Client: A glutamate on one of the target's strands sits right against my nanobody's CDR2. The target is a DUF448 domain-containing protein from the Terrabacteria group, possibly just one domain of it.

Target sequence: MKKIPMRRCLVSGEMLPKKELLRIVKTPDGHLKVDATGKLNGHGGYLKKDFQILEMAIKRKTLEKVFGMPVEATLYEEIKRLI

Starting nanobody: QVQLQESGGGLVQAGGSLRLSCAASGGTDDLLRMAWFRQAPGKAREFAAGIYLVSGNTDYEDSVKGRFTISRDNAKNTMYLQMNSLKPEDTAVYYCAADDLLLPSDDPYEIRYNYWGKGTQVTVSS

Modelled complex:
Amino acid sequence: MKKIPMRRCLVSGEMLPKKELLRIVKTPDGHLKVDATGKLNGHGGYLKKDFQILEMAIKRKTLEKVFGMPVEATLYEEIKRLI
Amino acid sequence: QVQLQESGGGLVQAGGSLRLSCAASGGTDDLLRMAWFRQAPGKAREFAAGIYLVSGNTDYEDSVKGRFTISRDNAKNTMYLQMNSLKPEDTAVYYCAADDLLLPSDDPYEIRYNYWGKGTQVTVSS
């Protein structure tokens, strides 16, 4: 088991400490949620907690491409509050 | 579809220098990482140098550290490998590779290189 959990940022592609990242999850019922606790079940991706990374994700439609669904503005606003 | 084209290979004396170029075209907006790999005759292809396209952070195989420098010209979607103090052991076909937007994965160390160039020969004579 690794001593420092690392995950890849969906925008930069870099491995970063998990605590520097926000987990975004598509729940089994088909909704995208920010998983601040790490307890939500489902397949997830990670974004660095950084306003410029979020702006790039919005511009490139990174979350739409990764999860195969539209992303509502309310999800982006929630991410902004947690950066 | 991303296409990668290498150039700059050739024959050089030991101690000499070469600069390789890799031009990327097609749907390049989703590229996350570019890298150089090399394959000597009869050996497995191995990583030499890589660059993360958003941060600009670079990493190198130990055997080339201090001699090779990877860089990128963002305006031209071109990656470079400056190779200095070349040794006969650097003789190989050098391949440009790129990794794009990753699907969600449980393996945090997986790097998938979905795109590859045709390679350019580098030959270093004694």

Consultant: That is target E14, with each chain numbered sequentially rather than by an antibody scheme. The site spans strand residues such as R8, G13 and M15, the loop from L10 to S12, and helical residues including M56, K65 and V66. Every structure and binding effect here is computed, not measured.

Client: What does Y109W do in CDR3?

Consultant: Predicted binding is about the same, so the starting design remains the incumbent. Tyrosine rests against target M15, while tryptophan finds no lasting partner. Binder D106 gains hydrogen bonds to target R7 and Y46, perhaps offsetting the loss.

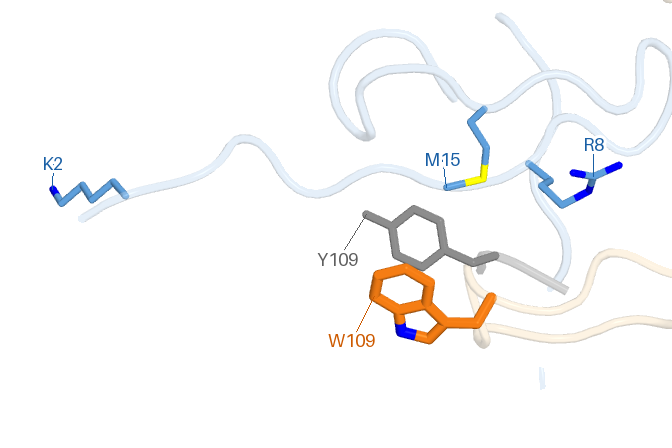
Y109W near target K2, R8 and M15, with the old side chain gray, the new one orange and target residues blue. Dashes in these pictures mark polar contacts in a single prediction; the text counts only contacts that most of the models share.

Client: And Y52N, in CDR2?

Consultant: That design is predicted to bind much more weakly. The tyrosine lies against target G13 and E14, but with asparagine no reliable pose emerges. Glycine has no side chain, so it may leave a flat patch that a ring covers well.

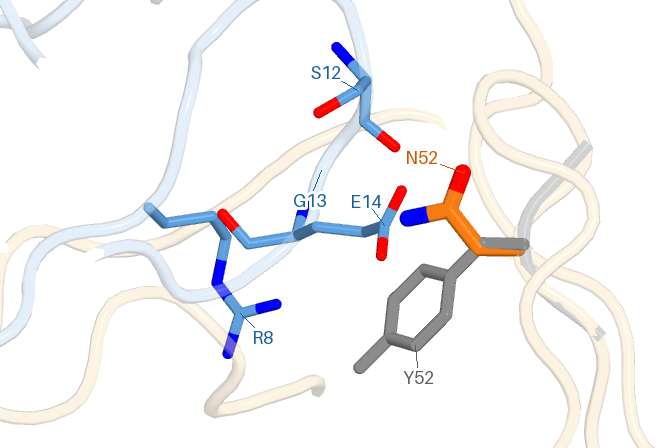
Y52N laid onto the earlier pose, near target R8, G13 and E14.

Client: What about N57F, in the same loop?

Consultant: It is predicted to bind more weakly. Asparagine touches and hydrogen-bonds to target E14. Phenylalanine cannot make that bond, which may be why the complex becomes uncertain.

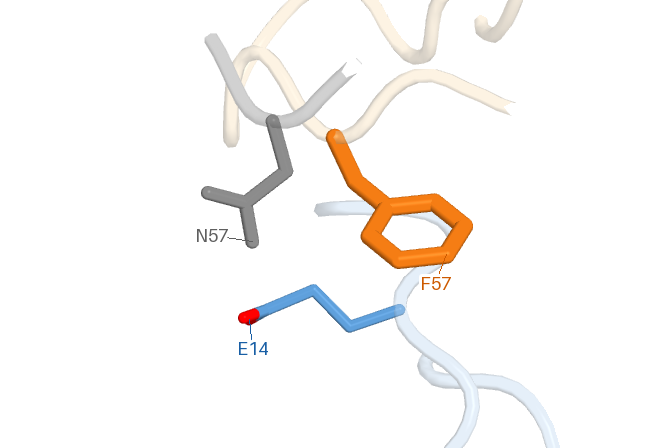
N57F beside target E14.

Client: How does Y52R fare?

Consultant: Much weaker binding is predicted, with no trustworthy pose. Arginine could in principle pair with target E14, but that apparently cannot replace the ring's packing over G13.

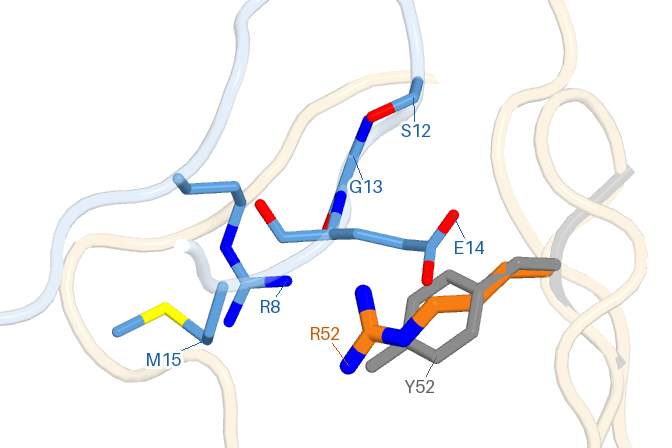
Y52R placed on the earlier pose, near target R8, G13 and E14.

Client: And N57I?

Consultant: The design is expected to bind far more weakly, and its placement is unresolved. Isoleucine, like phenylalanine, has no side-chain donor for target E14, suggesting that nonpolar contact is a poor substitute here.

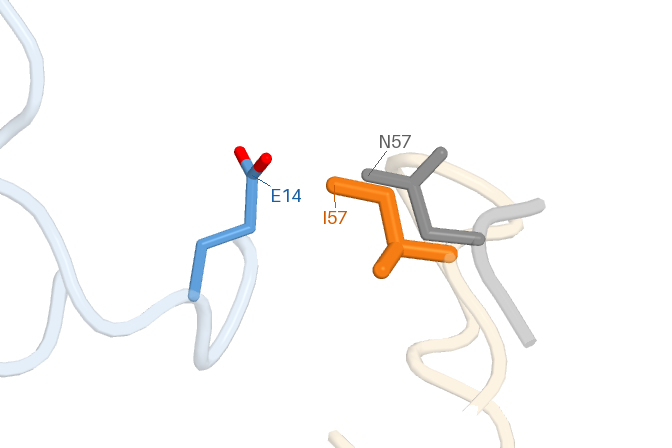
N57I next to target E14.

Client: What happens with D30A, in CDR1?

Consultant: It is predicted to bind more weakly. Aspartate forms a salt bridge with target K65, and alanine offers neither charge nor a polar group. That loss may contribute, though without a dependable pose I cannot see how the loop responds.

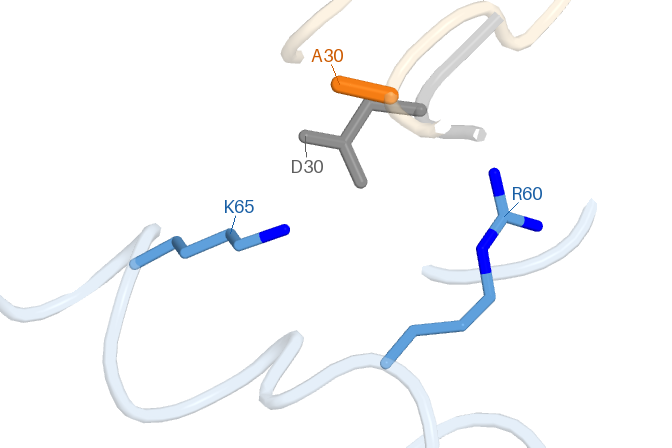
D30A with target R60 and K65.

Client: How about S55D, in CDR2?

Consultant: Predicted binding is much weaker, and no convincing pose forms. The serine hydrogen-bonds to target E14. Aspartate probably loses that bond and puts one negative charge beside another.

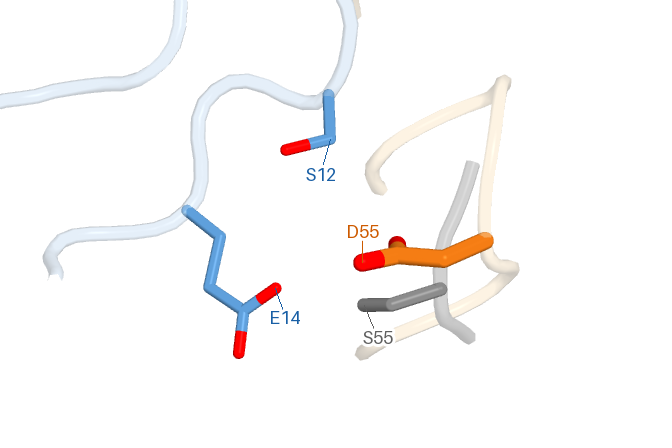
S55D near target S12 and E14.

Client: What does Y52P give?

Consultant: A design predicted to bind far more weakly, with no settled pose. Proline's small ring is unlikely to cover target G13 and E14 as tyrosine does, and it may also distort the binder's backbone.

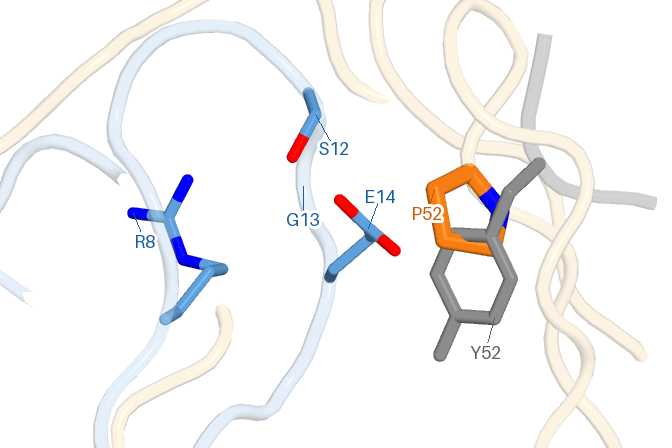
Y52P overlaid on the earlier pose, near target G13 and E14.

Client: And Y52S?

Consultant: This too is predicted to bind much more weakly, and the pose is unreliable. Serine keeps a hydroxyl but drops the ring, so tyrosine's value against target G13 and E14 seems to lie in its aromatic surface.

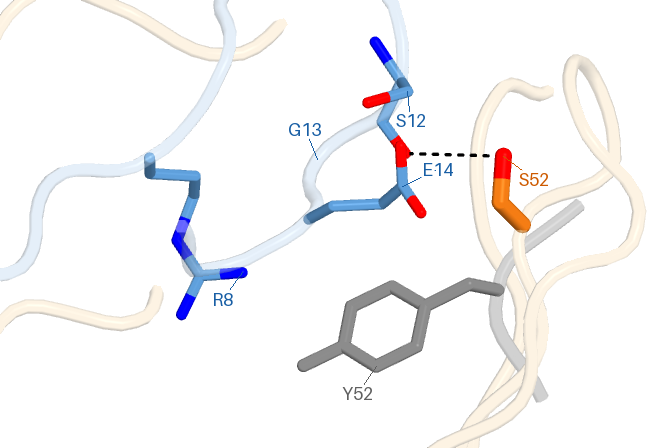
Y52S set on the earlier pose, near target G13 and E14.

Client: What about D99E, in CDR3?

Consultant: It is predicted to bind more tightly and becomes the incumbent. Aspartate has no stable contact with the target, whereas glutamate forms a salt bridge with target R8. The charge is unchanged, so the extra methylene presumably supplies the reach.

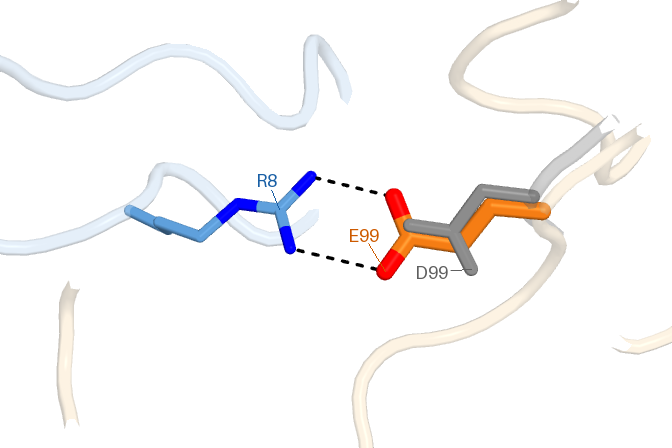
D99E beside target R8.

Client: And E110D, in that same loop?

Consultant: Predicted binding hardly changes, so the incumbent keeps E110. Its hydrogen bond to target R8 involves backbone, and aspartate only grazes that residue. Binder P104 and P108 gain packing on target V66 and M15 respectively, while binder D30 loses packing on K65. These shifts may cancel out.

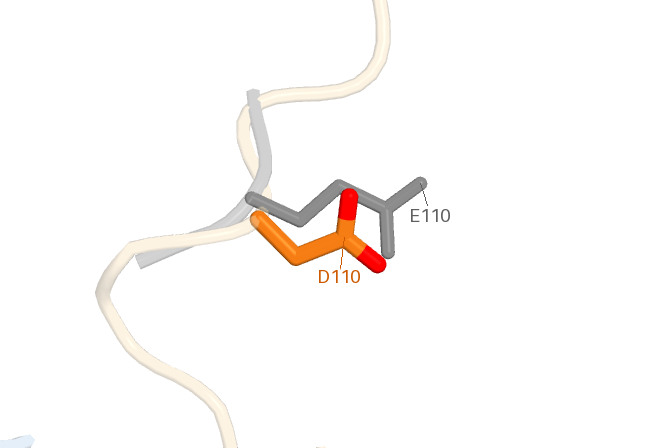
E110D, with no target residue close enough to be drawn.

Client: What does D30T do?

Consultant: It is predicted to bind about as tightly as the incumbent and is not kept. Threonine gives up aspartate's packing and salt bridge, scarcely reaching target K65. However, binder D29 takes over the bridge, and binder L102 gains contact with target V66. The lysine can apparently be served from either CDR1 position.

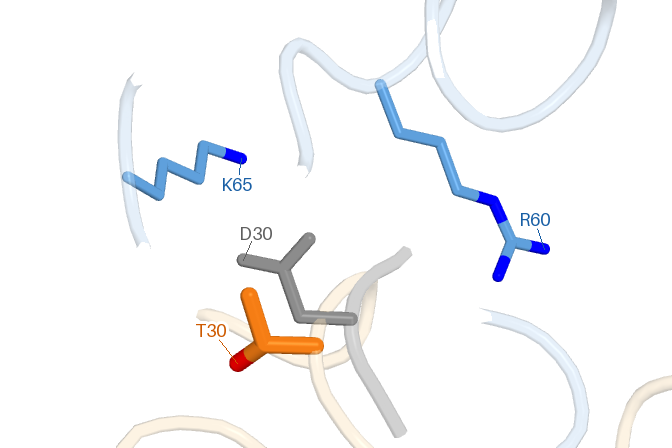
D30T near target R60 and K65.

Client: How does Y52W compare?

Consultant: This design is predicted to bind more tightly, and W52 joins E99 in the incumbent. Tryptophan lies against the same target residues, G13 and E14, so the contacts alone do not explain the gain. A broader ring plausibly covers the strand better, which fits the losses with every nonaromatic replacement.

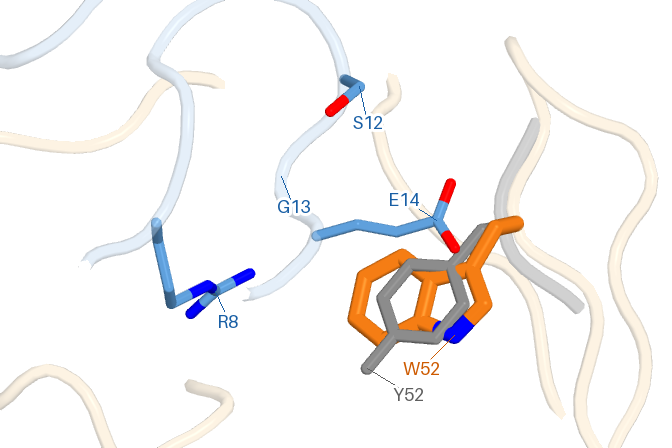
Y52W with target R8, S12, G13 and E14.

Client: And V54G, also in CDR2?

Consultant: It is expected to bind much more weakly, with no credible pose. Valine nestles against target V11, S12 and M56, between loop and helix. Glycine removes that nonpolar packing and may loosen CDR2 as well.

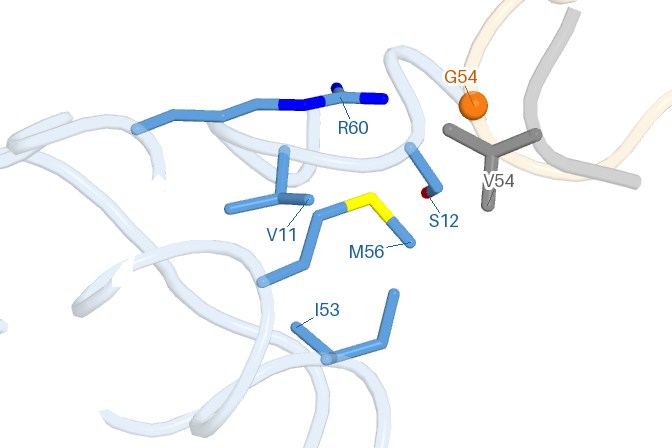
V54G near target V11, S12 and M56.

Client: What about P104M, in CDR3?

Consultant: Tighter binding is predicted, so the substitution is carried forward. Proline sits against target H43, V66 and F67, whereas methionine lies along R8. Meanwhile, binder L102 gains packing on target K65 and V66. The benefit could come from the new side chain, from the loop resettling without proline, or both.

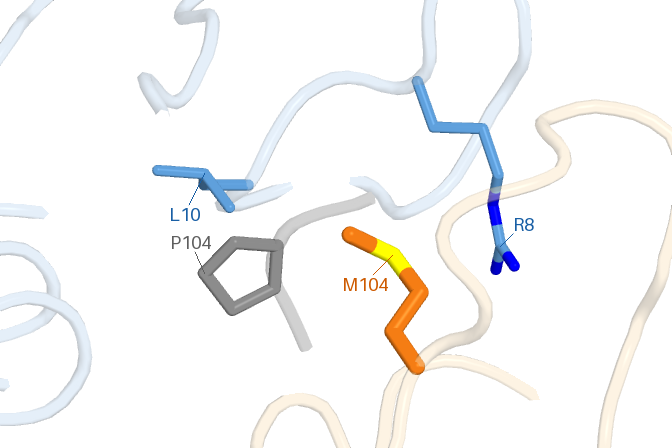
P104M near target R8 and L10, with the old binder laid onto the new pose.

Client: And M104E?

Consultant: That design is predicted to bind far more weakly than the incumbent. Glutamate leaves target R8 to touch and hydrogen-bond with H43. Binder L102 shifts from target K65 and V66 to R8 and L10, while binder L101 trades L10 for K65. The new bond apparently cannot pay for the rearranged packing, and a nonpolar residue seems better suited here.

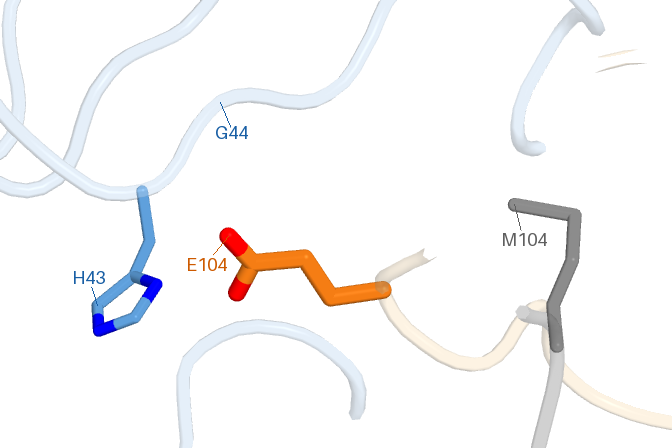
M104E near target H43 and G44, with the old binder laid onto the new pose.

Client: What does L32K do in CDR1?

Consultant: Predicted binding is much weaker. Leucine rests on target G13. Lysine keeps that contact, adds V11 and S12, and hydrogen-bonds to the V11 backbone, while binder M104 gains target L10. But the lysine's charge comes close to target R60, and repulsion may outweigh those additions.

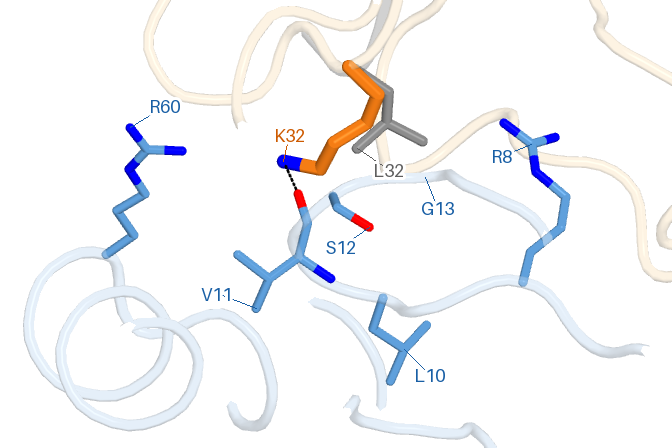
L32K among target V11, S12, G13 and R60.

Client: How about S55Y?

Consultant: It is predicted to bind much more weakly. Tyrosine packs against target S12, E14 and I53 and hydrogen-bonds to K48, and binder Y109 gains target M6. Yet serine's hydrogen bond to E14 is gone. Together with S55D, this suggests that the position needs a small, neutral donor.

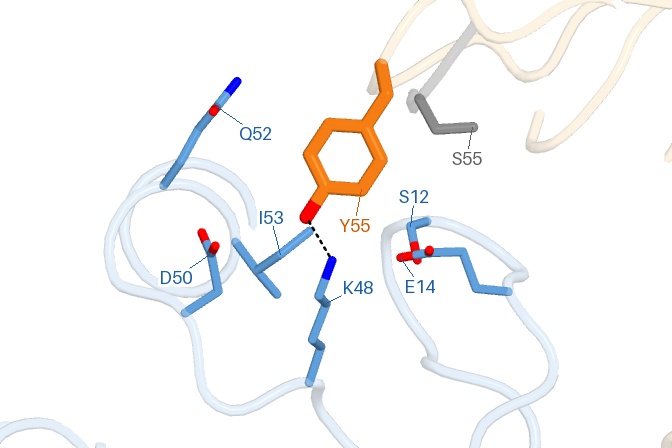
S55Y near target S12, E14, K48 and I53.

Client: And E99D?

Consultant: The reversal is predicted to bind far more weakly, so E99 stays. Glutamate bridges to target R8, and with aspartate the pose becomes doubtful. Side-chain length seems to matter even with W52 and M104 present.

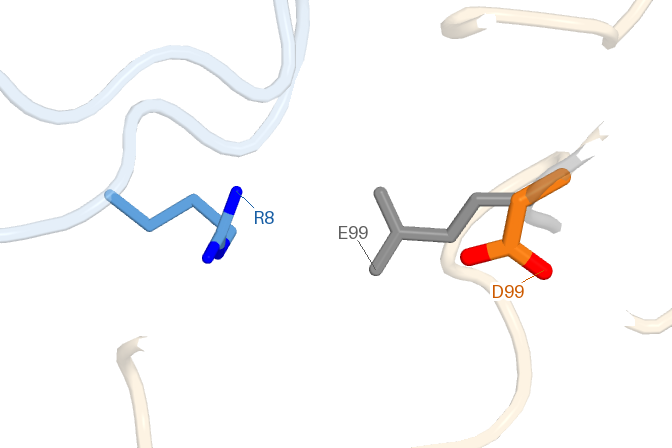
E99D beside target R8.

Client: Which design is best overall?

Consultant: The incumbent, carrying Y52W, D99E and P104M. It is predicted to bind much more tightly than the starting design, with a confidently modelled interface.

Final sequence: QVQLQESGGGLVQAGGSLRLSCAASGGTDDLLRMAWFRQAPGKAREFAAGIWLVSGNTDYEDSVKGRFTISRDNAKNTMYLQMNSLKPEDTAVYYCAAEDLLLMSDDPYEIRYNYWGKGTQVTVSS

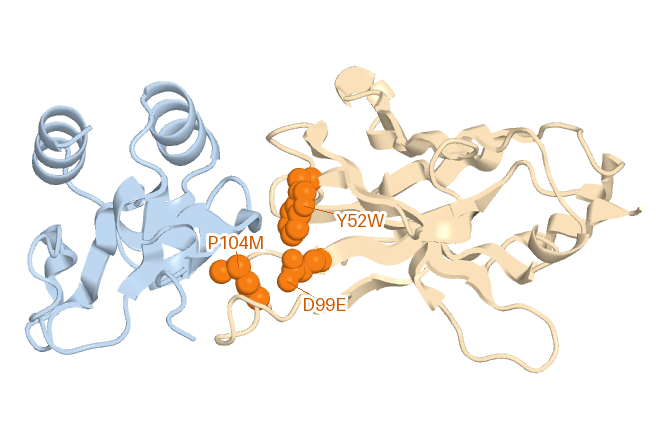
The whole final complex, with the target pale blue, the binder pale orange and the side chains that differ from the start as orange spheres.

Client: So what does this target want from a binder?

Consultant: The predictions favor a large aromatic at binder position 52 over target G13 and E14, with the small, neutral donors S55 and N57 bonding to E14. They favor valine at 54 against target V11, S12 and M56, and leucine at 32 on G13. Target R8 is best met by glutamate at 99 and methionine at 104, and target K65 by a CDR1 acid at 29 or 30. Binder L101 and L102 cover target V66, though neither is varied, while 109 and 110 tolerate conservative substitutions.

The predictions disfavor nonaromatic residues at 52, nonpolar ones at 57, acid or bulk at 55, glycine at 54 and alanine at 30. They also argue against a shorter acid at 99, glutamate at 104, and a positive charge at 32 near target R60.